# Reshaping a nanobody against CutA

The starting design was a nanobody that sat on the bacterial divalent-cation tolerance protein CutA, using all three CDRs and part of its framework. The structures and changes in binding described here were computed rather than measured, and may not hold in an experiment.

Target sequence: MTGINIVLTTCPSTEVAESIARKLVDEKLAACVNIISSVQSIYKWKGEVCAESECLLLIKTSVDRTEELKRMICEIHPYELPEVVVLNSTDGLKEYFEWVNNSVKREV

Starting nanobody: EVQLQASGGGFVQPGGSLRLSCAASGATSDFKTAGWFRQAPGKEREFVSAILLTTDDIHYYADSVKGRFTISRDNSKNTVYLQMNSLRAEDTATYYCAWTDGGRWGRGKGYWGQGTQVTVSS

Structure prediction before any mutation:
Amino acid sequence: MTGINIVLTTCPSTEVAESIARKLVDEKLAACVNIISSVQSIYKWKGEVCAESECLLLIKTSVDRTEELKRMICEIHPYELPEVVVLNSTDGLKEYFEWVNNSVKREV
Amino acid sequence: EVQLQASGGGFVQPGGSLRLSCAASGATSDFKTAGWFRQAPGKEREFVSAILLTTDDIHYYADSVKGRFTISRDNSKNTVYLQMNSLRAEDTATYYCAWTDGGRWGRGKGYWGQGTQVTVSS
Repeated sequence: MTGINIVLTTCPSTEVAESIARKLVDEKLAACVNIISSVQSIYKWKGEVCAESECLLLIKTSVDRTEELKRMICEIHPYELPEVVVLNSTDGLKEYFEWVNNSVKREV
Repeated sequence: EVQLQASGGGFVQPGGSLRLSCAASGATSDFKTAGWFRQAPGKEREFVSAILLTTDDIHYYADSVKGRFTISRDNSKNTVYLQMNSLRAEDTATYYCAWTDGGRWGRGKGYWGQGTQVTVSS
């Protein structure tokens, strides 16, 4: 077990994505957030196929912080049902994972 | 049933101001977020601004309008406003309002306002 998760969420614009990313890092809920712009989301909603241009956030955090991270995203995200998907890491560079874990440690 | 009515568009010279309104008739207490989008001919619809209706302190703005546009809410009127100052030719577009509907921006016809045209021209 690496103890590190990657959390995915999508945002309606770069500005929303940057605001959420900054908040998560400032609160020590994420070590790093990658923002991928110009993602096209295709989905069915209320019987219609929809297509939207969005931004995708790849959020690096520890397993221990993941529940708080999800709650914060749901609080500040403009969508009532935001995409929030957790991916458990299985392997990676040990020193990078140590940095992620240290970056999100709670201050007591 | 909720119906959205957007208004306040028009012609204005560069540097001028307009105030857009999006009024929801019916009960709106279930919506989390109201927002403004715009679409110029031949371009994709783009995000302009959003306000979370459950938390008055959370606002979002596109970089292109930050400092010039202000989103606000009047709870007594079930209305969301977009105050547009220092308007530029590139702000010319049809402006749409929307509320979220249990998910992303509402896809049912009752959650999108009718567009209102804003034209900024000498």

Numbering runs sequentially along each chain, without an antibody scheme.

In CDR1, Lys32 hydrogen-bonded to the backbone of CutA's Cys74 and His77, and Thr33 to that of Pro78. Beside them, the binder's Leu52, Ile58 and Tyr60 gathered around target Ile76. The framework lay along a target helix, bringing its Asp63 close to the like charges of CutA's Glu15 and Glu18. CDR3 covered an aromatic and acidic patch, where its Arg104 paired with target Glu54 and Glu83, its Trp105 rested on target Tyr79, and its Arg107 reached target Tyr43, Trp45 and Glu52. This design was the first baseline, the best so far against which each mutant was judged.

## 1. T55K/Y111S

Binder Thr55 had no steady partner, and Tyr111 only grazed target Lys46. Predicted affinity was essentially unchanged, so the baseline stayed. Neither new side chain engaged CutA, suggesting that both positions were peripheral.

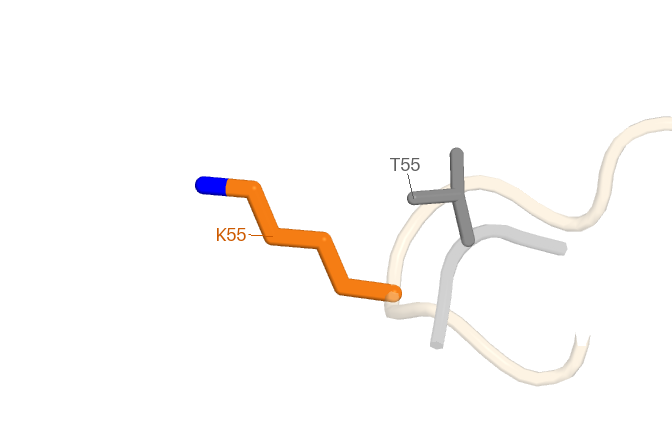
T55K, with the old binder laid onto the new pose, the old side chain gray and the new one orange; target residues, blue in close-ups, are too distant to be drawn. These views use one predicted model apiece and draw its polar contacts as dashes; some don't hold up in repeat predictions, and the text doesn't count them.

## 2. T33I/R104S

These substitutions replaced the threonine bonded to target Pro78 and the arginine paired with target Glu54 and Glu83. Computed binding went down sharply, and the mutant could not be placed reliably. Extra bulk at 33 or the lost salt bridges could have been responsible.

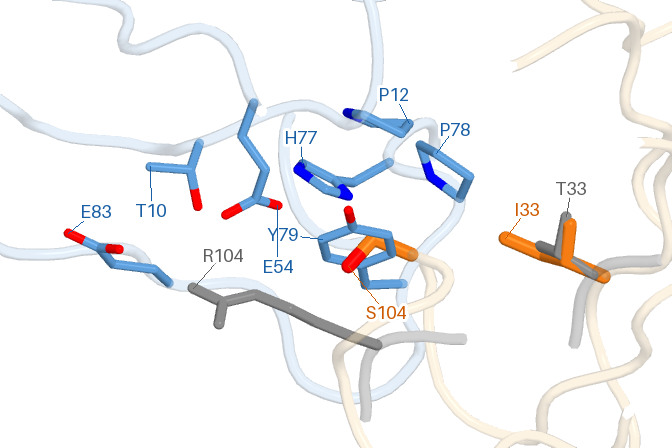
R104S and T33I, laid onto the earlier pose, with target Glu54, Pro78, Tyr79 and Glu83.

## 3. T100F/K109H

In CDR3, Thr100 brushed target Pro78, while Lys109 had no lasting contact. Predicted affinity rose, and the mutant became the baseline. His109 packed against and hydrogen-bonded to CutA's Tyr43 and Trp45, whose polar aromatic rings suit an imidazole. Binder Trp105 also gained target Pro78, although the salt bridge from binder Asp101 to target Lys46 was lost. Phe100 found no steady partner, making histidine the likelier contributor, though it was not tested alone.

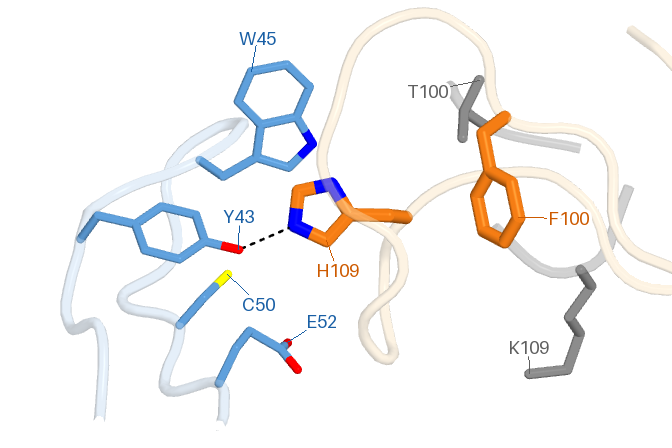
K109H and T100F, with the old binder laid onto the new pose, and target Tyr43, Trp45, Cys50 and Glu52.

## 4. G102F

Binder Gly102 lay lightly against target Trp45, Glu80 and Leu81. With phenylalanine there, predicted affinity fell steeply and no convincing pose emerged. The loop probably passed too close to CutA to admit a ring, or needed glycine's backbone freedom.

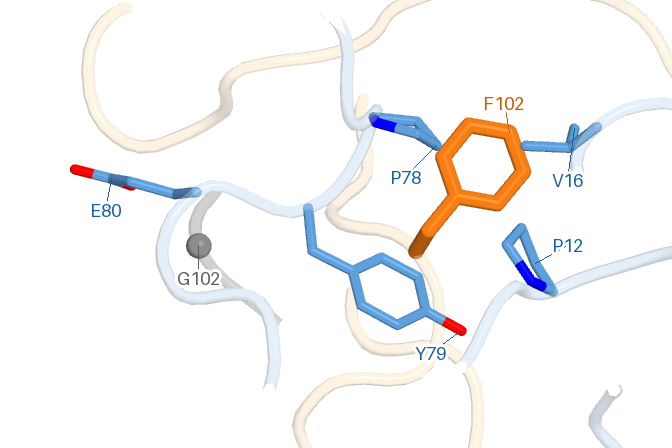
G102F, laid onto the earlier pose, with target Pro12, Val16, Pro78, Tyr79 and Glu80.

## 5. L52K/G102S

Here serine replaced that same glycine, and lysine replaced the CDR2 leucine resting on target Ile76. Computed binding went far down, leaving the pose uncertain. A charge against a hydrophobic surface is plausibly costly, but even a small side chain at 102 may have hurt.

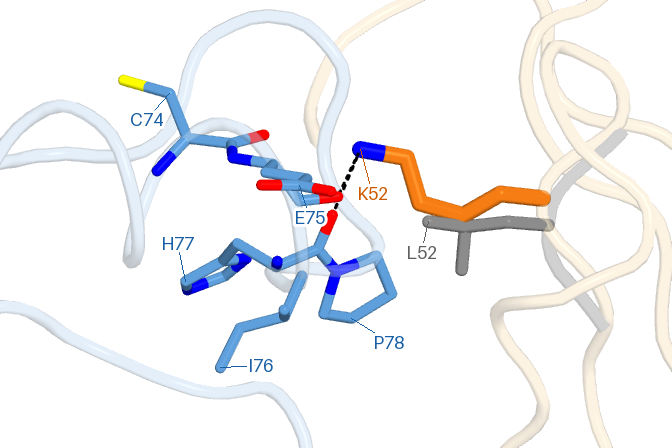
L52K with the target stretch from Cys74 to Pro78.

## 6. I58V

Binder Ile58 also leaned on target Ile76, and valine shortened it by one carbon. Computed binding held level, and isoleucine was retained. Val58 kept the contact, apparently supplying enough hydrophobic surface. New contacts from binder Thr55 to target Glu75 and from binder Tyr60 to target Ile20 brought no net gain.

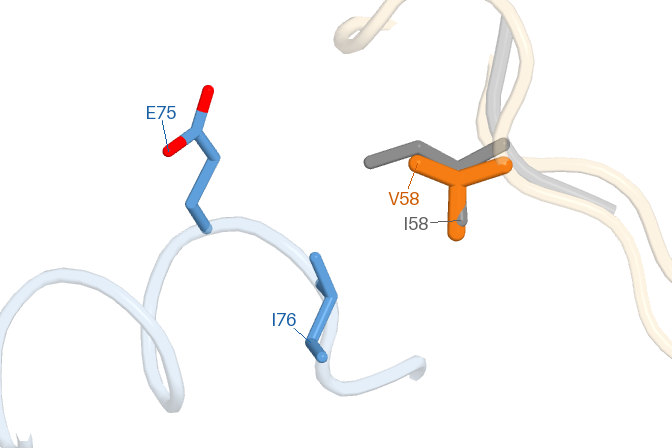
I58V with target Glu75 and Ile76.

## 7. D56P/R104G/G108N

The binder's Asp56 sat near target Glu75, its Arg104 lay on target Tyr43 and Tyr79 while pairing with Glu54, and its Gly108 skimmed target Trp45. Computed binding went up, and all three substitutions were carried forward.

Asn108 hydrogen-bonded to target Glu48 and, through its backbone, to Trp45. Pro56 made no steady contact but removed a likely repulsion between acids. Gly104 gave up the arginine's interactions, while binder Asp101 regained target Lys46. The credit could not be divided, but Arg104 was dispensable here, which cast more suspicion on Ile33 in mutant 2.

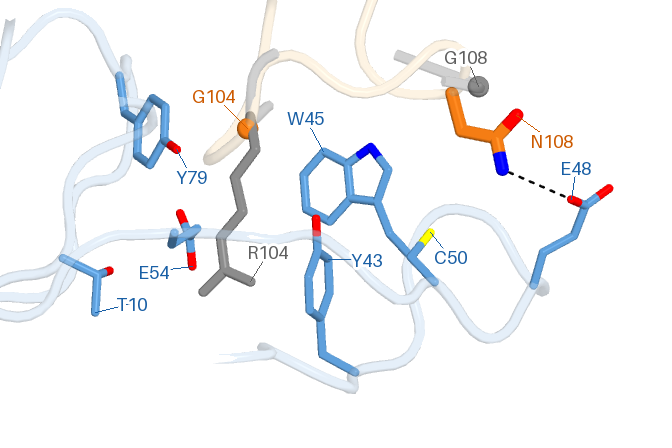
R104G and G108N with target Tyr43, Trp45, Glu48, Cys50, Glu54 and Tyr79.

## 8. G102H/G110E

Binder Gly102 now made backbone-to-backbone hydrogen bonds with target Glu80 and Leu81, whereas Gly110 had no stable contact. Predicted affinity fell heavily, with no dependable pose. Histidine probably disrupted that close approach, though adding glutamate near an acidic target may have contributed.

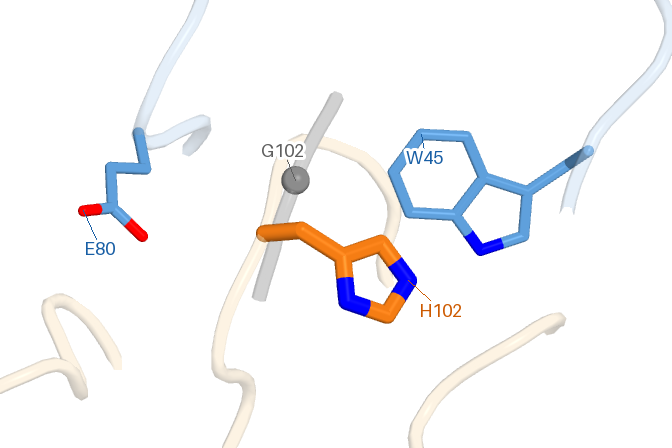
G102H with target Trp45 and Glu80.

## 9. L52Q/G103K/G110N

In the baseline, Leu52 covered target Ile76 and Pro78, Gly103 just reached target Trp45, Tyr79 and Leu81, and Gly110 stood clear. The result was a large fall in predicted affinity and an unresolved binding mode. A polar amide at 52 may have spoiled the hydrophobic packing, but neither glycine substitution could be judged separately.

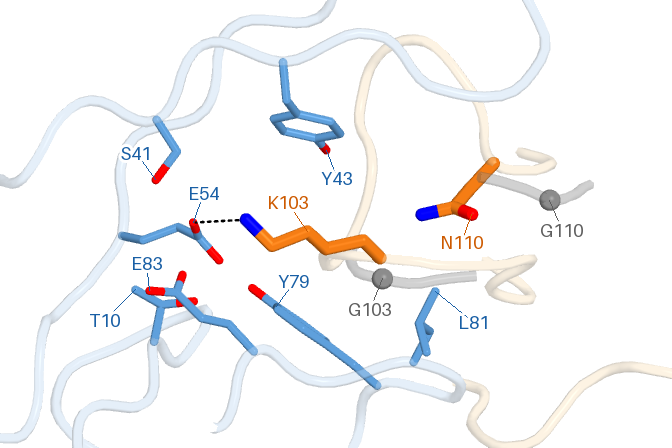
G103K and G110N with target Tyr43, Glu54, Tyr79, Leu81 and Glu83.

## 10. T33M/G102W/G106A

Binder Thr33 and Gly102 both held the backbone of the target loop from Pro78 to Leu81, and binder Gly106 grazed target Glu52. Computed binding went down severely, and no trustworthy complex formed. Enlarging two residues so close to the target's main chain probably crowded the interface.

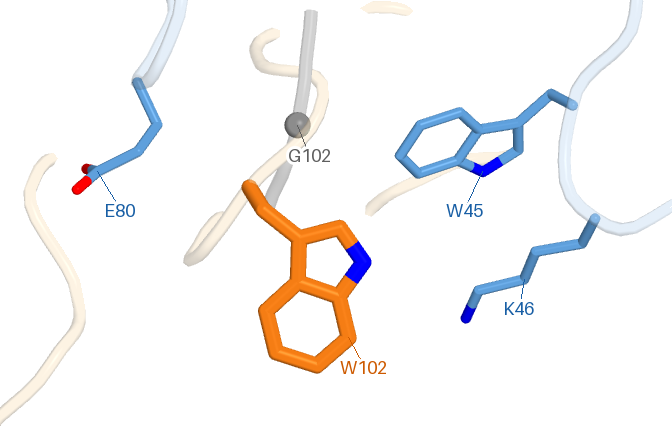
G102W with target Trp45, Lys46 and Glu80.

## 11. N108K

Binder Asn108 hydrogen-bonded to target Trp45 and Glu48 and touched Cys50. Predicted affinity fell with lysine, so asparagine stayed. Lys108 lay against target Glu48 and Cys50, but lost both hydrogen bonds and formed no salt bridge. Hydrogen-bond geometry seemed to matter more here than complementary charge.

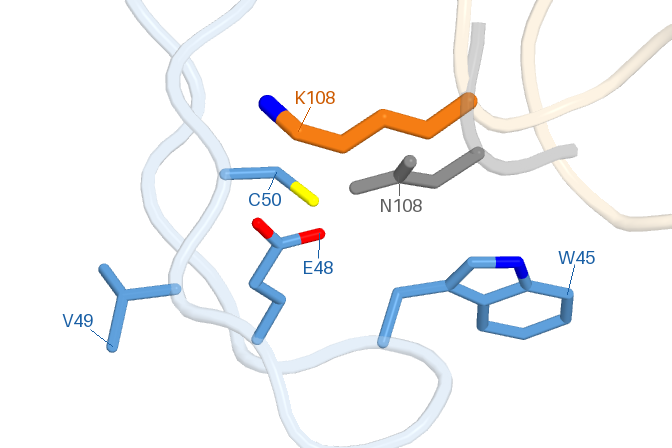
N108K with target Trp45, Glu48, Val49 and Cys50.

## 12. I58A/G110S

This mutant changed the isoleucine on target Ile76 together with the unengaged binder Gly110. Predicted affinity fell a long way. Neither new residue held onto CutA, and binder Lys32 lost its bonds to the backbone of target Cys74, His77 and Tyr79. Unlike valine, alanine may have been too short to brace this edge of the interface, although Ser110 could also have altered CDR3.

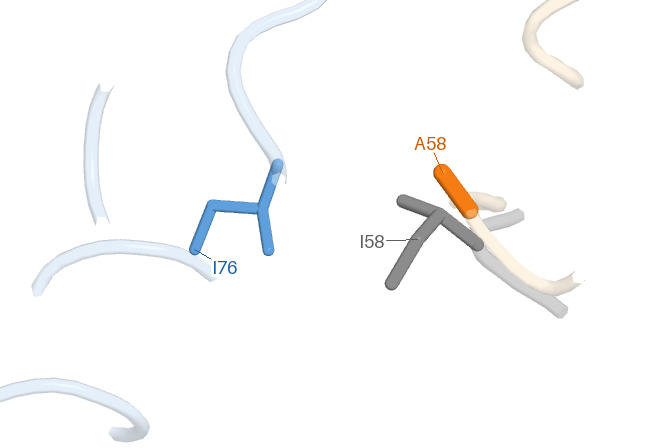
I58A with target Ile76.

## 13. G103R

Binder Gly103 made only glancing contact with target Trp45, Tyr79 and Leu81. With arginine, computed binding went up, giving a new baseline. Arg103 lay against CutA's Tyr43, Trp45 and Leu81, hydrogen-bonded to Tyr43 and formed a salt bridge with Glu54. A long, positively tipped side chain suited this aromatic, acid-edged surface, apparently outweighing the loss of the salt bridge from binder Asp101 to target Lys46.

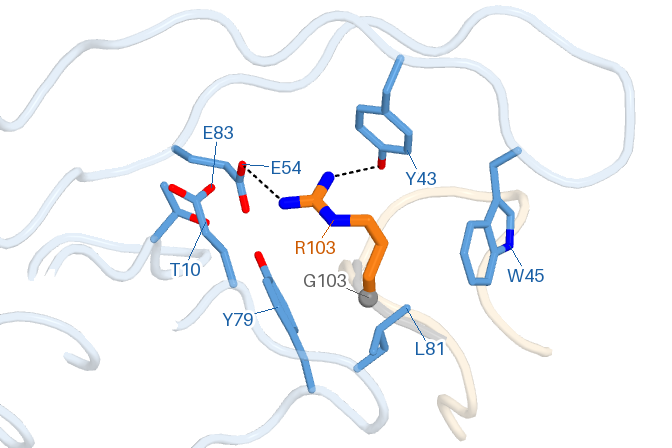
G103R with target Tyr43, Trp45, Glu54, Tyr79, Leu81 and Glu83.

## 14. G102F/N108I

Both binder positions supplied hydrogen bonds, Gly102 to target Glu80 and Leu81, and Asn108 to target Trp45 and Glu48. Computed binding went down drastically, without a credible pose. G102F had done as much alone and probably sufficed again, while isoleucine also removed the amide at 108.

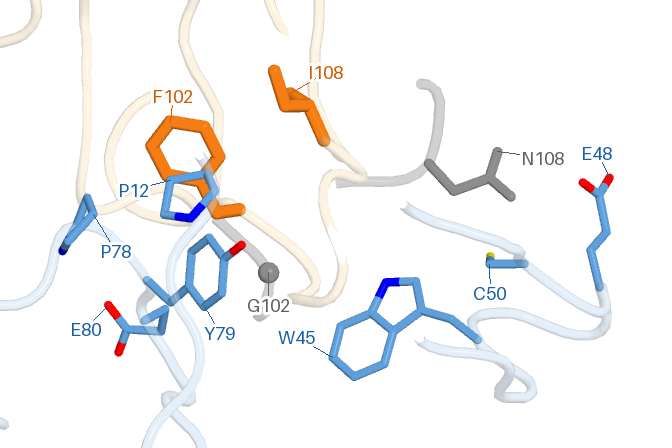
G102F and N108I, laid onto the earlier pose, with target Trp45, Glu48, Tyr79 and Glu80.

## 15. L52F/G106S/H109F

The binder's Leu52 rested on target Ile76 and Pro78, its Gly106 brushed target Glu52, and its His109 bonded to target Tyr43 and Trp45. Predicted affinity fell markedly. Phe52 added target His77 and Ser106 bonded to target Glu52, but Phe109 kept only histidine's packing, and binder Thr33 lost its bond to target Pro78. The added contacts apparently could not repay the lost hydrogen bonds.

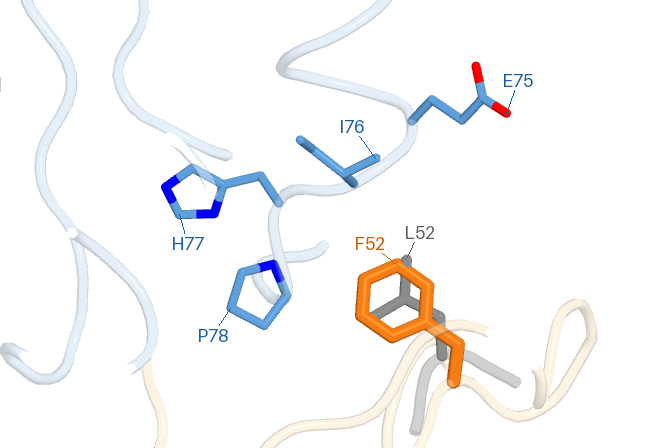
L52F with target Glu75, Ile76, His77 and Pro78.

## 16. L52Y/I58Y

Tyrosines replaced both aliphatic CDR2 residues on target Ile76. Computed binding went down by a wide margin. Yet Tyr52 bonded to the backbone of target Ile76 and His77, and Tyr58 to target Glu75, so the local contacts did not explain the result. The rings may have shifted the nanobody, since its Lys32 no longer packed against target Tyr79, nor its Tyr60 against target Ile20.

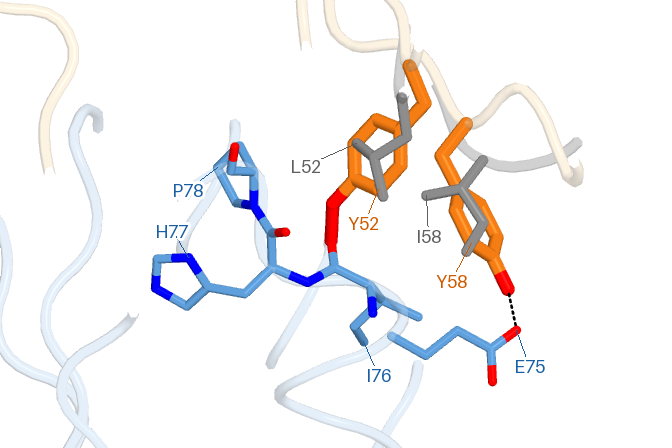
L52Y and I58Y with the target stretch from Glu75 to Pro78.

## 17. T55W/R103Q

Binder Thr55 scarcely met target Glu75, while Arg103 spanned target Tyr43, Trp45, Leu81 and Glu54. A steep fall in predicted affinity followed. Trp55 found no steady partner, and Gln103 retained only target Trp45. Losing arginine's reach and charge was the likelier cause.

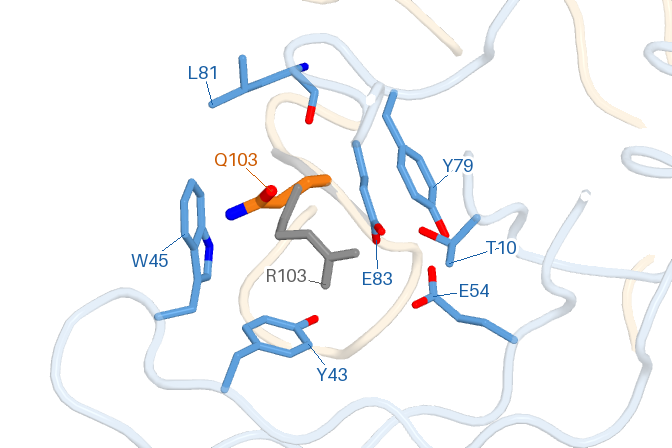
R103Q with target Tyr43, Trp45, Glu54 and Leu81.

## 18. K32R/T33S

In CDR1, Lys32 bonded to the backbone of target Cys74, His77 and Tyr79, and Thr33 to that of Pro78. Predicted affinity rose, and the pair entered the baseline. Arg32 bonded to the backbone of target Cys74, Glu75 and His77 and lay along Pro78, Tyr79 and Glu80, while Ser33 preserved threonine's contacts. Binder Asp63 also no longer sat close to target Glu15. A guanidinium plausibly suited the exposed carbonyls at this helix end, though neither substitution was isolated.

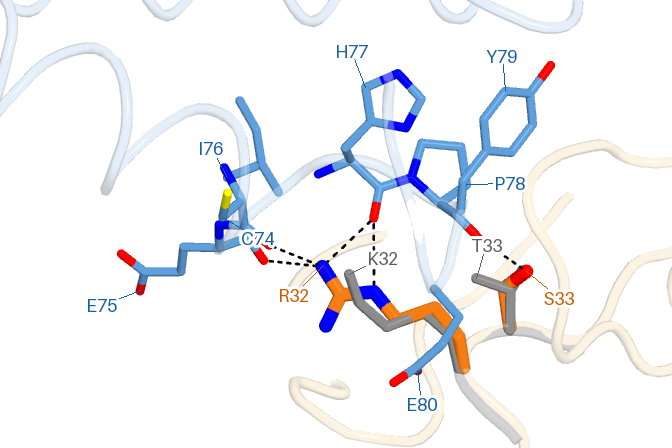
K32R and T33S with the target stretch from Cys74 to Glu80.

## 19. I58T/R103G

Binder Ile58 still touched target Ile76, and Arg103 lay across target Tyr43, Trp45 and Leu81. Computed binding went down sharply, and the baseline stood. Thr58 kept its contact, but Gly103 hardly reached CutA. Binder Ser33 also released target Pro78, and Asn108 lost its bond to target Trp45. Removing the arginine probably loosened the wider interface, perhaps compounded by a more polar residue at 58.

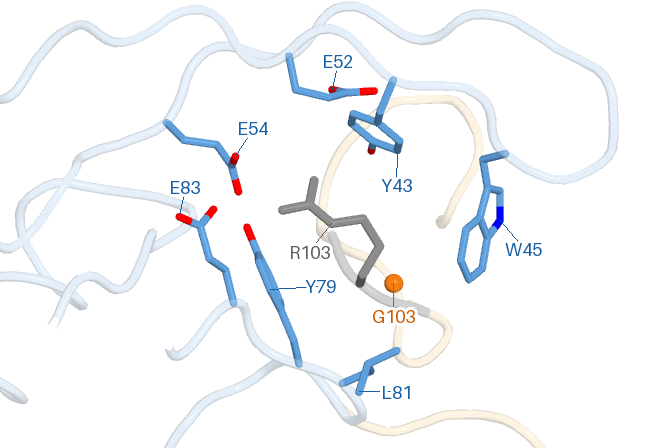
R103G with target Tyr43, Trp45, Glu54, Tyr79 and Leu81.

## What CutA wants from a binder

The best design was mutant 18, carrying K32R/T33S/D56P/T100F/G103R/R104G/G108N/K109H. Its predicted affinity was far above that of the start, and its interface was modelled with confidence.

Final nanobody: EVQLQASGGGFVQPGGSLRLSCAASGATSDFRSAGWFRQAPGKEREFVSAILLTTPDIHYYADSVKGRFTISRDNSKNTVYLQMNSLRAEDTATYYCAWFDGRGWGRNHGYWGQGTQVTVSS

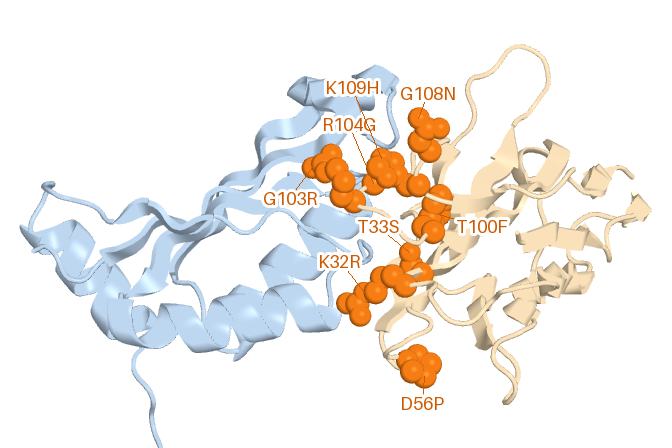
The whole final complex, with CutA pale blue, the nanobody pale orange and side chains that differ from the start as orange spheres.

The predictions favored a grip on CutA's backbone from Cys74 to Leu81. On the binder, that meant a long hydrogen-bond donor such as arginine at 32, a small hydroxyl residue at 33 and glycine at 102. Target Ile76 was best met by medium aliphatic side chains, leucine at 52 and isoleucine or valine at 58, with binder Tyr60 and Trp105 packing nearby.

Around CutA's Tyr43 and Trp45, the predictions favored side chains that combine packing with polarity: arginine at binder position 103, asparagine at 108 and histidine at 109. Arg103 kept its packing in the final model without the salt bridge, so its shape may have mattered as much as its charge.

The predictions argued against replacing binder Gly102, enlarging 33, shortening 103 or putting lysine at 108. Less certainly, because these came in combinations, they disfavored polar or aromatic residues at 52, alanine, threonine or tyrosine at 58, substitutions at 110, and an acid facing target Glu75. New contacts did little for computed binding when they came at the expense of those already holding the interface together.